The target was RutF, an NADH-FMN oxidoreductase of the flavin reductase (DIM6/NTAB) family from Actinomycetes.

Target sequence: MTCTAAATAPVVDLPGAFRTVASSAWVVTTRSGDRPVGFTAISVASVSLQPPLLSFNVSRSSSSIDALLSERRAAVHLLADGQEHLARRFAASAAGRFPEDGSWTWDETGLPELPGVVARLAGPVHEVIEAGDSVVLLVRPEVTAVAGGTPLVHHARAYHRLEAL

The site included a hydrophobic patch around L14, F18 and I42, a strand running through S59 into a serine-rich loop, and a helix and loop spanning R88 to R97. The binder was a 122-residue nanobody, numbered here sequentially rather than by an antibody scheme.

Starting sequence: QVQLVESGGGLVQAGGSLRLSCAASGSISDLGAMGWYRQAPGKQRELVAVIYVDGGTEYADSVEGRSTISSDNAKNTVYLQLSSLKPEDTAVYYCNANESIFLFMFYENDYWGQGTQVTVSS

Predicted complex (target, then binder):
């Protein structure tokens, strides 16, 4: 007998490991009827060139998941440094994400748009992949705009500027 | 499991001040933000002020310059000081706590208080 009840099995500490990851900060937007919907994402990734696909994760507990699954269109916004207030806003309560203050508008296709971002991509949801307590969405962009600038970084539950070594 | 209890509402004359408080009971394992939202009759609920875990704050334009959100160092209590009150500030004020364990791989949870009425008479 090599182990007693006092020793516990190793626990996978996924949250602990991912607090160390540095990521670009994005905002994903969609709609529900006439209502704008959006949330902060740090999981946006390029997936394919042919066809062009990007991905992001959405928790099933998200206030935004039903809108994404029903509208099946989304825009993703790469936030610029200095836009950490948007990253915070879209990660806080859904009730405060779309104030009537000029910080967002409807684009020509009826999706919310955030001005001053580094890049914006928008298009239909290509696929929804069930992944435990979350889903992975694949989006096929049909519209792209790249304004440039320095992206906002998320690390250790805080927002940062890039600094060259 | 988390309960938010608002207090400090009531009837106030225009130009007056109020201090709203919100106490959280229960366990919030990964608090991201606490804040105040309001809803006037026939209108949508809107942000008033929010304070983030990193100390950052955000205020709605309609209360900028006459409101202050703060937290008690004893934790789990947030305050909203409103001054120069206007009849347009009349609404039910709701406390919110947002628990965000990781942005998009894990959970986000919102907790709401039952609201406290603020009425500003002219």
């Amino acid at each position: 007998m090599t182990c007693t009840a006092a020793a516990t099995a190793p626990v996978v500490d996924l949250p602990g490991a991912f607090r160390t990851v540095a990521s670009s900060a994005w905002v994903v937007t969609t709609r529900s009827g006439d209502r704008p919907v959006g949330f902060t994402a740090i999981s946006v990734a390029s997936v394919s060139l042919q066809p062009p696909l990007l991905s992001f994760n959405v928790s099933r507990s998200s206030s935004s998941i039903d809108a994404l699954l029903s509208e099946r269109r989304a825009a993703v916004h790469l936030l610029a440094d200095g836009q950490e207030h948007l990253a915070r806003r879209f990660a806080a309560s859904a009730a405060g994400r779309f104030p009537e203050d000029g910080s967002w508008t409807w684009d020509e296709t009826g999706l919310p748009e955030l001005p001053g971002v580094v890049a914006r991509l928008a298009g239909p949801v290509h696929e929804v992949i069930e992944a435990g307590d979350s889903v992975v969405l694949l989006v096929r962009p049909e519209v792209t705009a790249v304004a440039g600038g320095t992206p906002l970084v998320h690390h250790a539950r805080a927002y940062h500027r890039l600094e060259a070594l | 499991q988390v309960q938010l209890v608002e207090s400090g509402g009531g009837l106030v004359q225009a130009g007056g001040s109020l201090r709203l408080s919100c106490a959280a009971s229960g366990s919030i394992s990964d608090l991201g933000a606490m804040g105040w939202y309001r809803q006037a009759p026939g209108k949508q609920r809107e942000l008033v002020a929010v304070i983030y875990v990193d100390g950052g704050t955000e205020y709605a334009d309609s209360v900028e310059g006459r409101s202050t959100i703060s937290s008690d160092n004893a934790k789990n209590t947030v305050y909203l000081q409103l001054s120069s009150l206007k009849p347009e500030d009349t609404a039910v004020y709701y406390c919110n706590a947002n628990e965000s364990i990781f942005l998009f791989m894990f959970y986000e949870n919102d907790y709401w208080g039952q609201g406290t009425q603020v009425t500003v008479s002219s």

All structures and outcomes came from comparing computed models of the interface, and none was measured. Each variant was judged against the reference, meaning the best design up to that point.

The first variant combined N96→S and D110→N in CDR3. N96 had grazed target S93, while D110 had rested against it and hydrogen-bonded to it. With both applied, predicted binding was greatly reduced. Neither new residue kept a steady contact, and binder W112 left target A95. Losing the aspartate's hydrogen bond was a plausible cause, though the mutations were not tested separately.

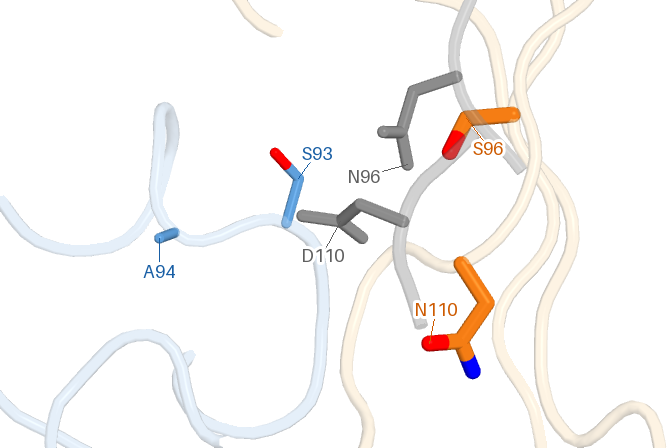
D110→N and N96→S near target S93 and A94, with old side chains gray, new ones orange and target residues blue. Throughout, dashed lines are the polar contacts of just the one model drawn; the text counts only contacts that most of the models share.

Next came G56→I in CDR2 with M105→G in CDR3. G56 had made no steady contact, and M105 had only brushed target L14, N57 and S134. The pair was a predicted gain for binding and became the reference. I56 lay against target R88, and G105 formed a backbone-to-backbone hydrogen bond with target S59. Nearby, binder S100, F102 and L103 gained contacts with target A91, I42 and F18, respectively. Glycine may have let the loop settle closer while isoleucine added buried surface.

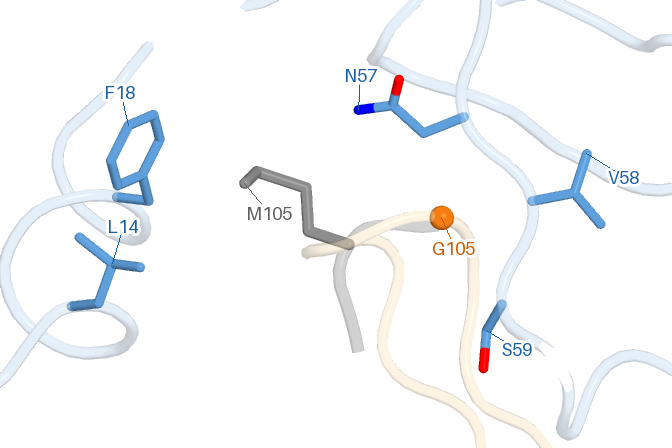
M105→G with target L14, F18, N57 and S59.

F102→Y added a hydroxyl to a CDR3 ring nestled among target T40, I42, A91, H154 and Y159. Following this mutation, the modelled complex was much less stable. Tyrosine kept only H154, and binder S100 and F104 lost hydrogen bonds. The pocket probably could not accommodate a longer side chain with a polar tip.

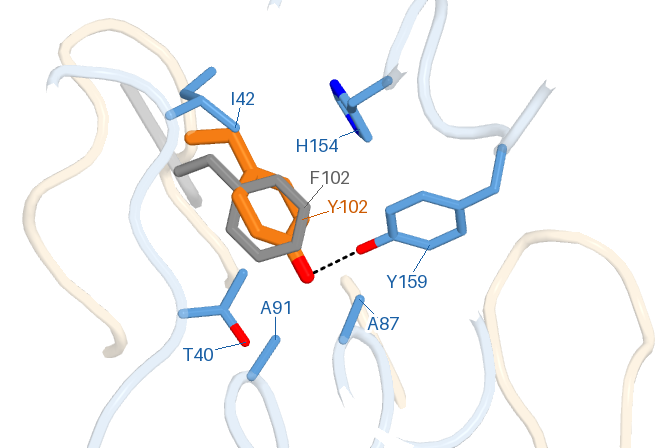
F102→Y among target T40, I42, A91, H154 and Y159.

E58→D was paired with Y107→E. In CDR2, E58 had formed a salt bridge with target R89, while Y107 in CDR3 had touched target S59 and hydrogen-bonded to D133. After these mutations, the binder was predicted to hold on more loosely than the reference. D58 lost the bridge, whereas E107 bonded to target S62, S63 and S64 and paired with R97. Those gains apparently did not repay the losses, which included binder S100's bond to target A91.

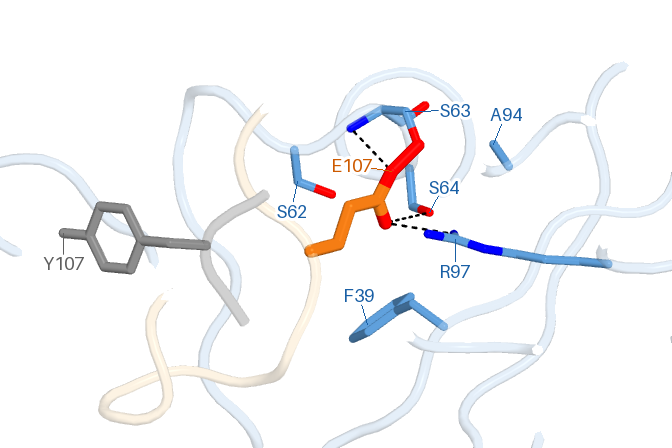
Y107→E near target S62, S63, S64 and R97, with the old binder laid onto the new pose.

F102→P and Y107→N replaced both the ring in the target's I42 pocket and the ring beside its S59 and D133. Grafting them onto the reference sharply loosened its computed grip. P102 only skimmed target I42 and H154, and N107 hardly reached S62 and R97. Lost packing probably contributed, and proline may also have distorted the loop.

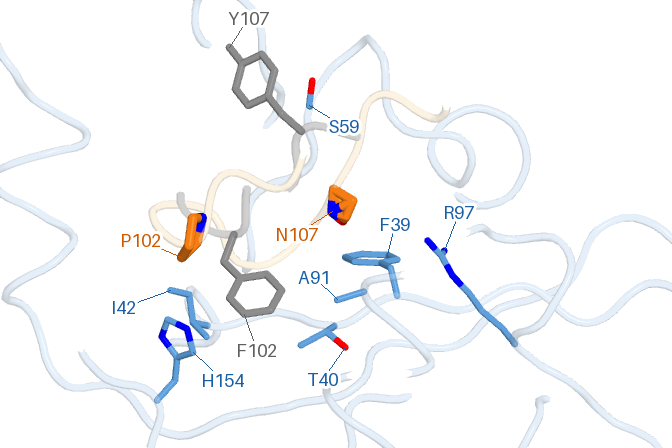
F102→P and Y107→N with target T40, I42, S59, R97 and H154.

Another variant joined L31→P, at a CDR1 position without steady contacts, to G105→W, at the glycine bonded to target S59. With these, the binder was expected to bind less tightly. P31 stayed clear of the target, and W105 leaned on target L14 and N57. The S59 bond passed to binder F106, and F104 lost its bond to target S134, suggesting that the bulky ring displaced the loop.

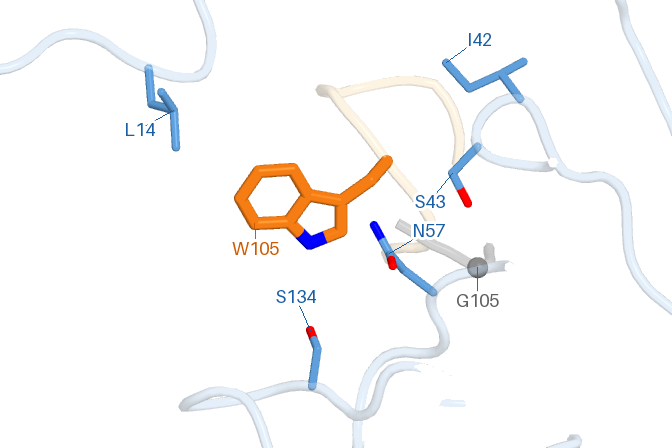
G105→W near target L14, N57 and S134, with the old binder laid onto the new pose.

G32→Y in CDR1 was then tried with E58→D. G32 had lacked a steady partner, and E58 had paired with target R89. With both applied, predicted binding was enhanced, and this became the reference. Y32 covered target A91 and A92, while D58 scarcely reached R89. A ring over small alanines seemed the likelier source of the gain, although this variant did not isolate it.

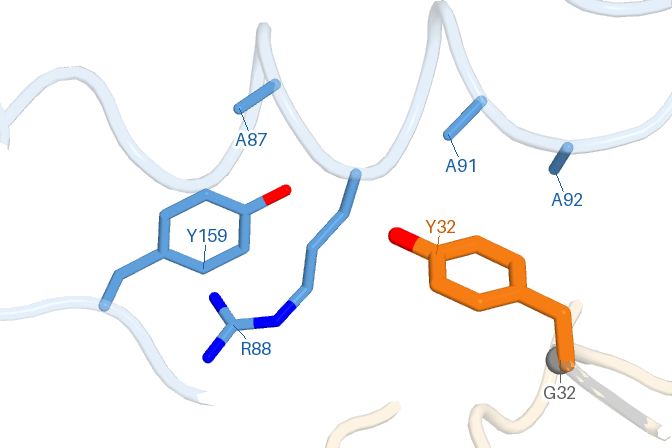
G32→Y beside target R88, A91 and A92.

Y32→L exchanged that ring over target A91 and A92 for a branched side chain. It was a predicted loss for binding. Leucine still touched both alanines, and binder L31 even gained a backbone hydrogen bond to target R157, so the contacts did not explain the result.

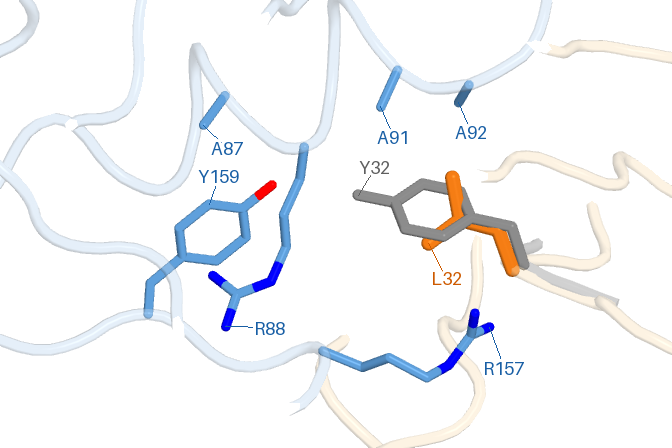
Y32→L with target A91, A92 and R157.

F102→L revisited the pocket, where phenylalanine now contacted target I42, A91 and H154. Following this mutation, the modelled complex was more stable, and leucine was carried forward. L102 fitted against target T40, I42 and H154, and binder Y32 gained a hydrogen bond to the backbone of target R88. Leucine may have fitted more comfortably than either aromatic ring while reaching farther than proline.

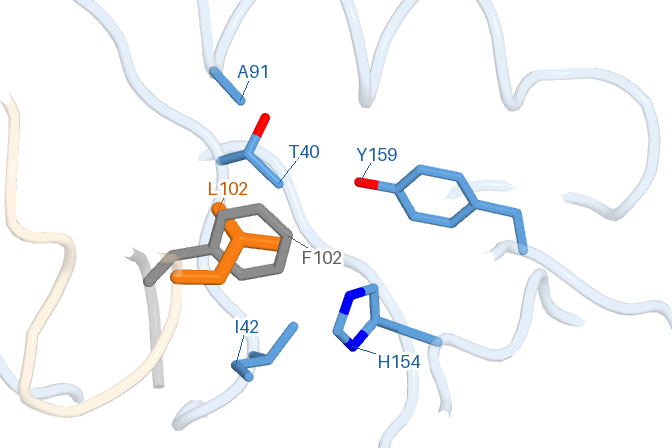
F102→L among target T40, I42, A91 and H154.

D58→W came with N98→F in CDR3. In this reference D58 had a salt bridge to target R89, and N98 sat against target A92. After the pair, the binder was predicted to hold on far more loosely. F98 spread over target A91, A92 and S93, but W58 found no steady partner and binder Y32 lost its hydrogen bond. Either the missing bridge or crowding by phenylalanine could have been responsible.

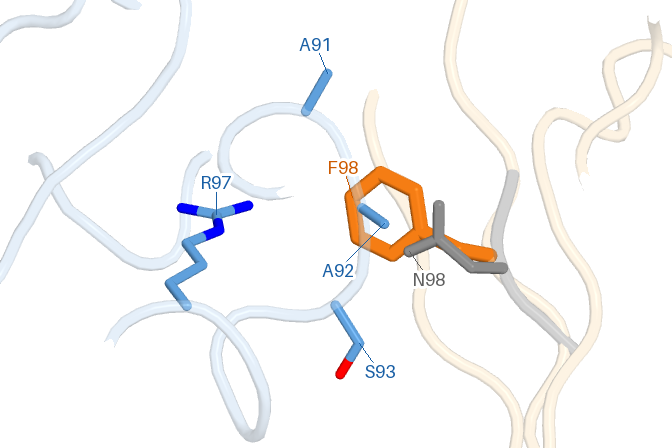
N98→F beside target A91, A92 and S93.

Y52→W enlarged a CDR2 ring lying against target R88. Grafting it onto the reference loosened the computed grip. Tryptophan still met R88, but binder Y32 lost both its bond to that residue's backbone and its contact with target A92. The larger ring presumably disturbed its neighbour.

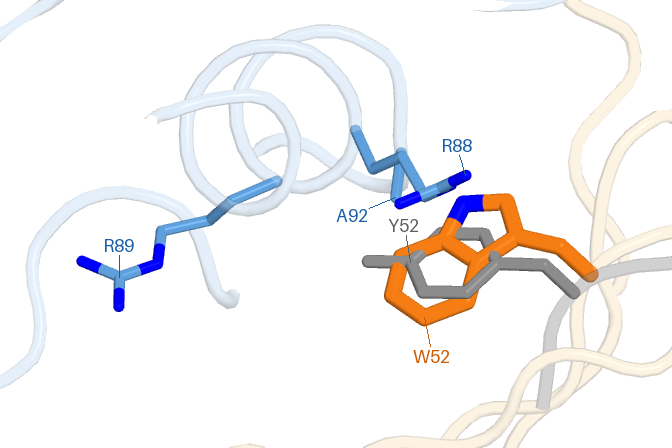
Y52→W with target R88, R89 and A92.

D54→E lengthened the CDR2 acid paired with target R88. The mutation was predicted to be roughly binding-neutral, and the reference kept aspartate. Glutamate preserved the salt bridge, probably because the flexible arginine could meet either length.

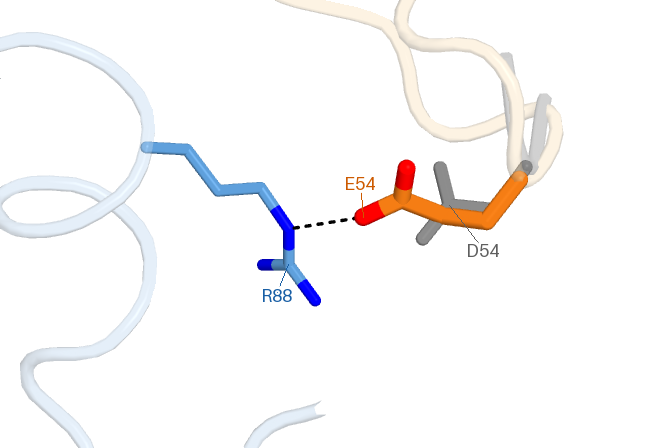
D54→E beside target R88.

G105→R was combined with E108→Y in CDR3. G105 had bonded to target S59, while E108 had hydrogen-bonded to target S61 and S63 and formed a salt bridge with R97. With these, the binder was expected to bind much less tightly. R105 found a salt bridge to target D133 and a hydrogen bond to S134, but Y108 made only glancing contacts. The arginine's new partners apparently could not replace the backbone pairing and the glutamate's polar network.

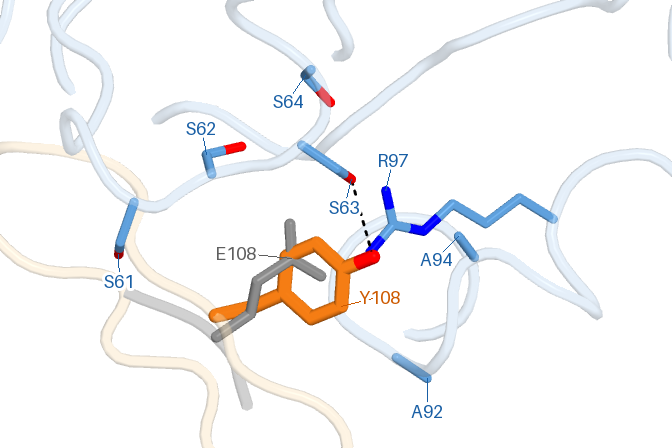
E108→Y near target S61, S62, S63 and R97.

Y32→Q and D110→Q altered the tyrosine engaging target R88, A91 and A92 and the aspartate bonded to target S93. With both applied, predicted binding fell steeply. Q110 kept the S93 interactions, whereas Q32 had no steady contact. That pointed toward the lost ring, though removing the charge at binder position 110 may also have mattered.

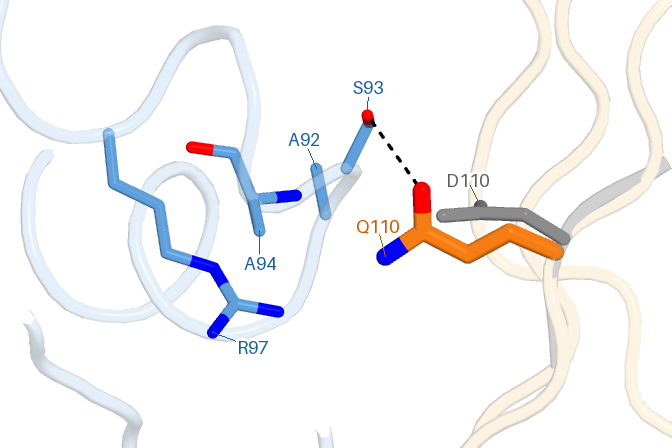
D110→Q with target A92, S93, A94 and R97.

Y52→R and E108→R replaced the ring on target R88 and the acid linking the target's serine loop and R97. Together they were a large predicted loss for binding. The binder could not be placed reliably, so no new contacts could be read. Repulsion was a reasonable guess, since both positions had faced target arginines.

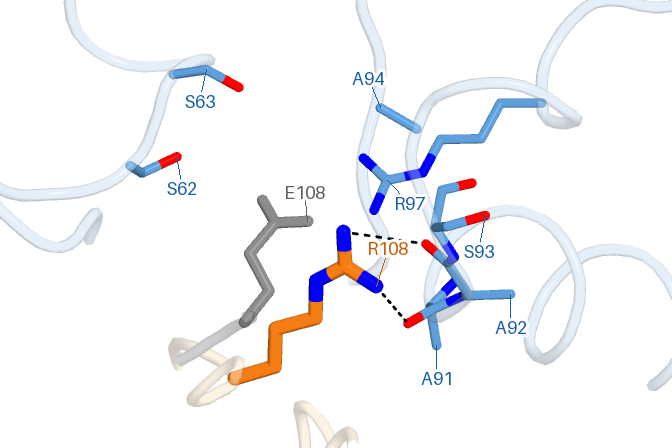
E108→R with target S62, S63 and R97.

Y107→D changed a tyrosine that by now rested on target S61. Following this mutation, the modelled complex was far less stable. D107 hydrogen-bonded to target S62, but the binder shifted, and its Y32 and S100 lost their bonds to the target backbone. The ring may have helped set the overall orientation.

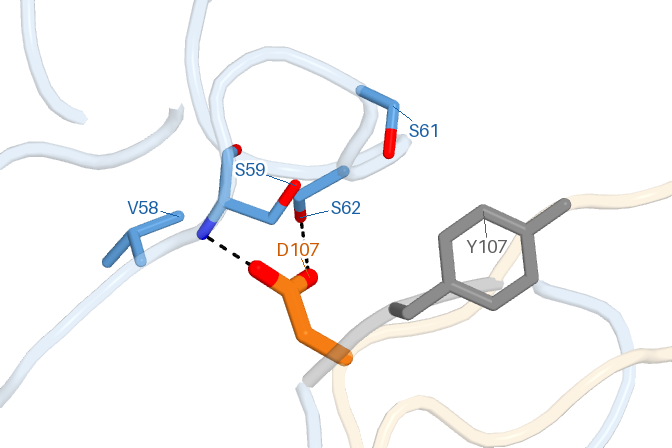
Y107→D near target S59, S61 and S62.

Y52→E with D54→Y swapped the places of the ring and the acid that had engaged target R88. After the swap, the binder was predicted to hold on much more loosely than the reference. E52 took over the salt bridge, but Y54 merely brushed target R157, and binder Y32 lost its hydrogen bond. The arrangement around the arginine seemed to matter beyond charge pairing alone.

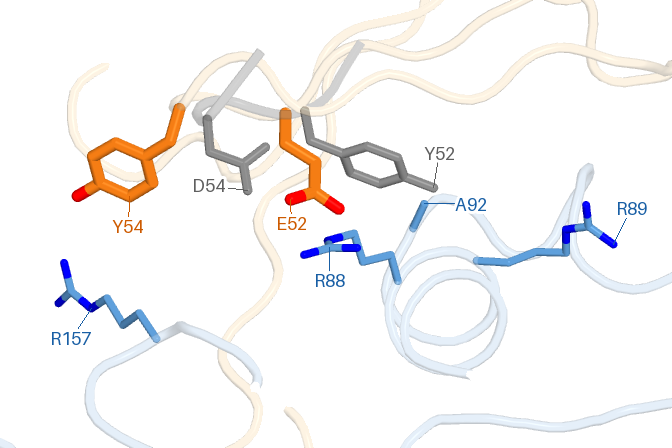
Y52→E and D54→Y with target R88, R89 and R157.

L103→V shortened a CDR3 side chain touching target F18. Grafting it onto the reference left the computed grip about unchanged, and leucine was retained. Valine still reached F18, and binder F106 gained contact with target R97. A smaller hydrophobic residue apparently sufficed here.

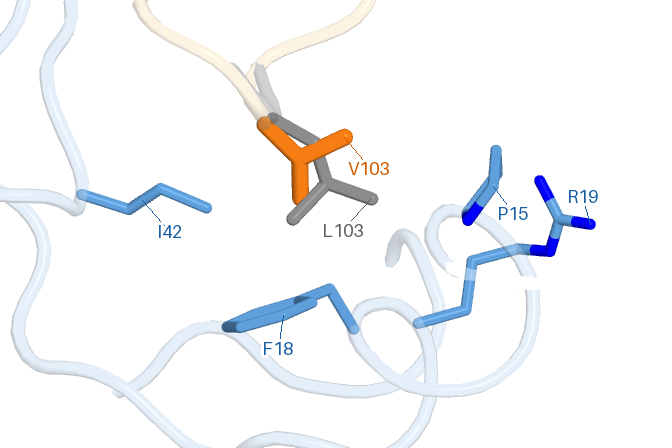
L103→V near target P15, F18 and I42.

The best design overall carried G32→Y, G56→I, E58→D, F102→L and M105→G. It was predicted to bind far better than the starting nanobody, with a confidently modelled interface.

Final sequence: QVQLVESGGGLVQAGGSLRLSCAASGSISDLYAMGWYRQAPGKQRELVAVIYVDGITDYADSVEGRSTISSDNAKNTVYLQLSSLKPEDTAVYYCNANESILLFGFYENDYWGQGTQVTVSS

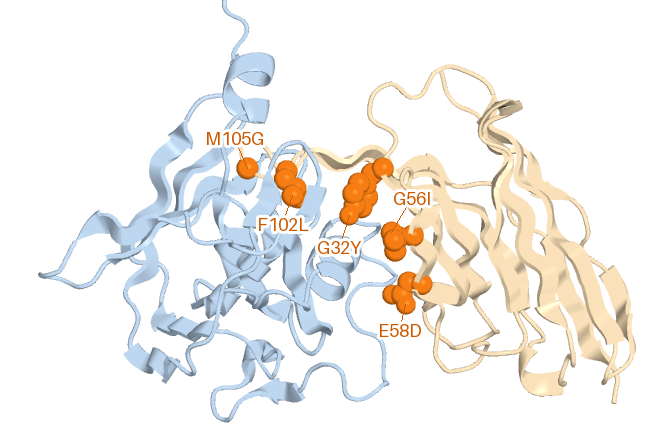
The final complex, with the target pale blue, the binder pale orange and side chains that differ from the start as orange spheres.

Along the target's helix, the predictions favored tyrosine at binder position 32 over target A91 and A92. They also favored surrounding target R88 with binder Y52, I56 and an acid of either length at 54, with another acid at 58 facing target R89. For the hydrophobic patch they preferred leucine at binder 102 and accepted leucine or valine at 103. Farther along CDR3, the best models had glycine at 105 pairing with target S59, tyrosine at 107, glutamate at 108 for the target's serine loop and R97, and aspartate at 110 for its S93. The evidence for binder positions 56, 58, 105, 108 and 110 came only from paired mutations and was therefore less certain.

The predictions argued against tyrosine at binder 102, tryptophan at 52 and small polar residues at 107, and more tentatively against bulk at 105 or positive charge facing the target's arginines. They generally favored keeping the hydrogen bonds to the target backbone at S59, R88 and A91 over adding side-chain contacts at their expense.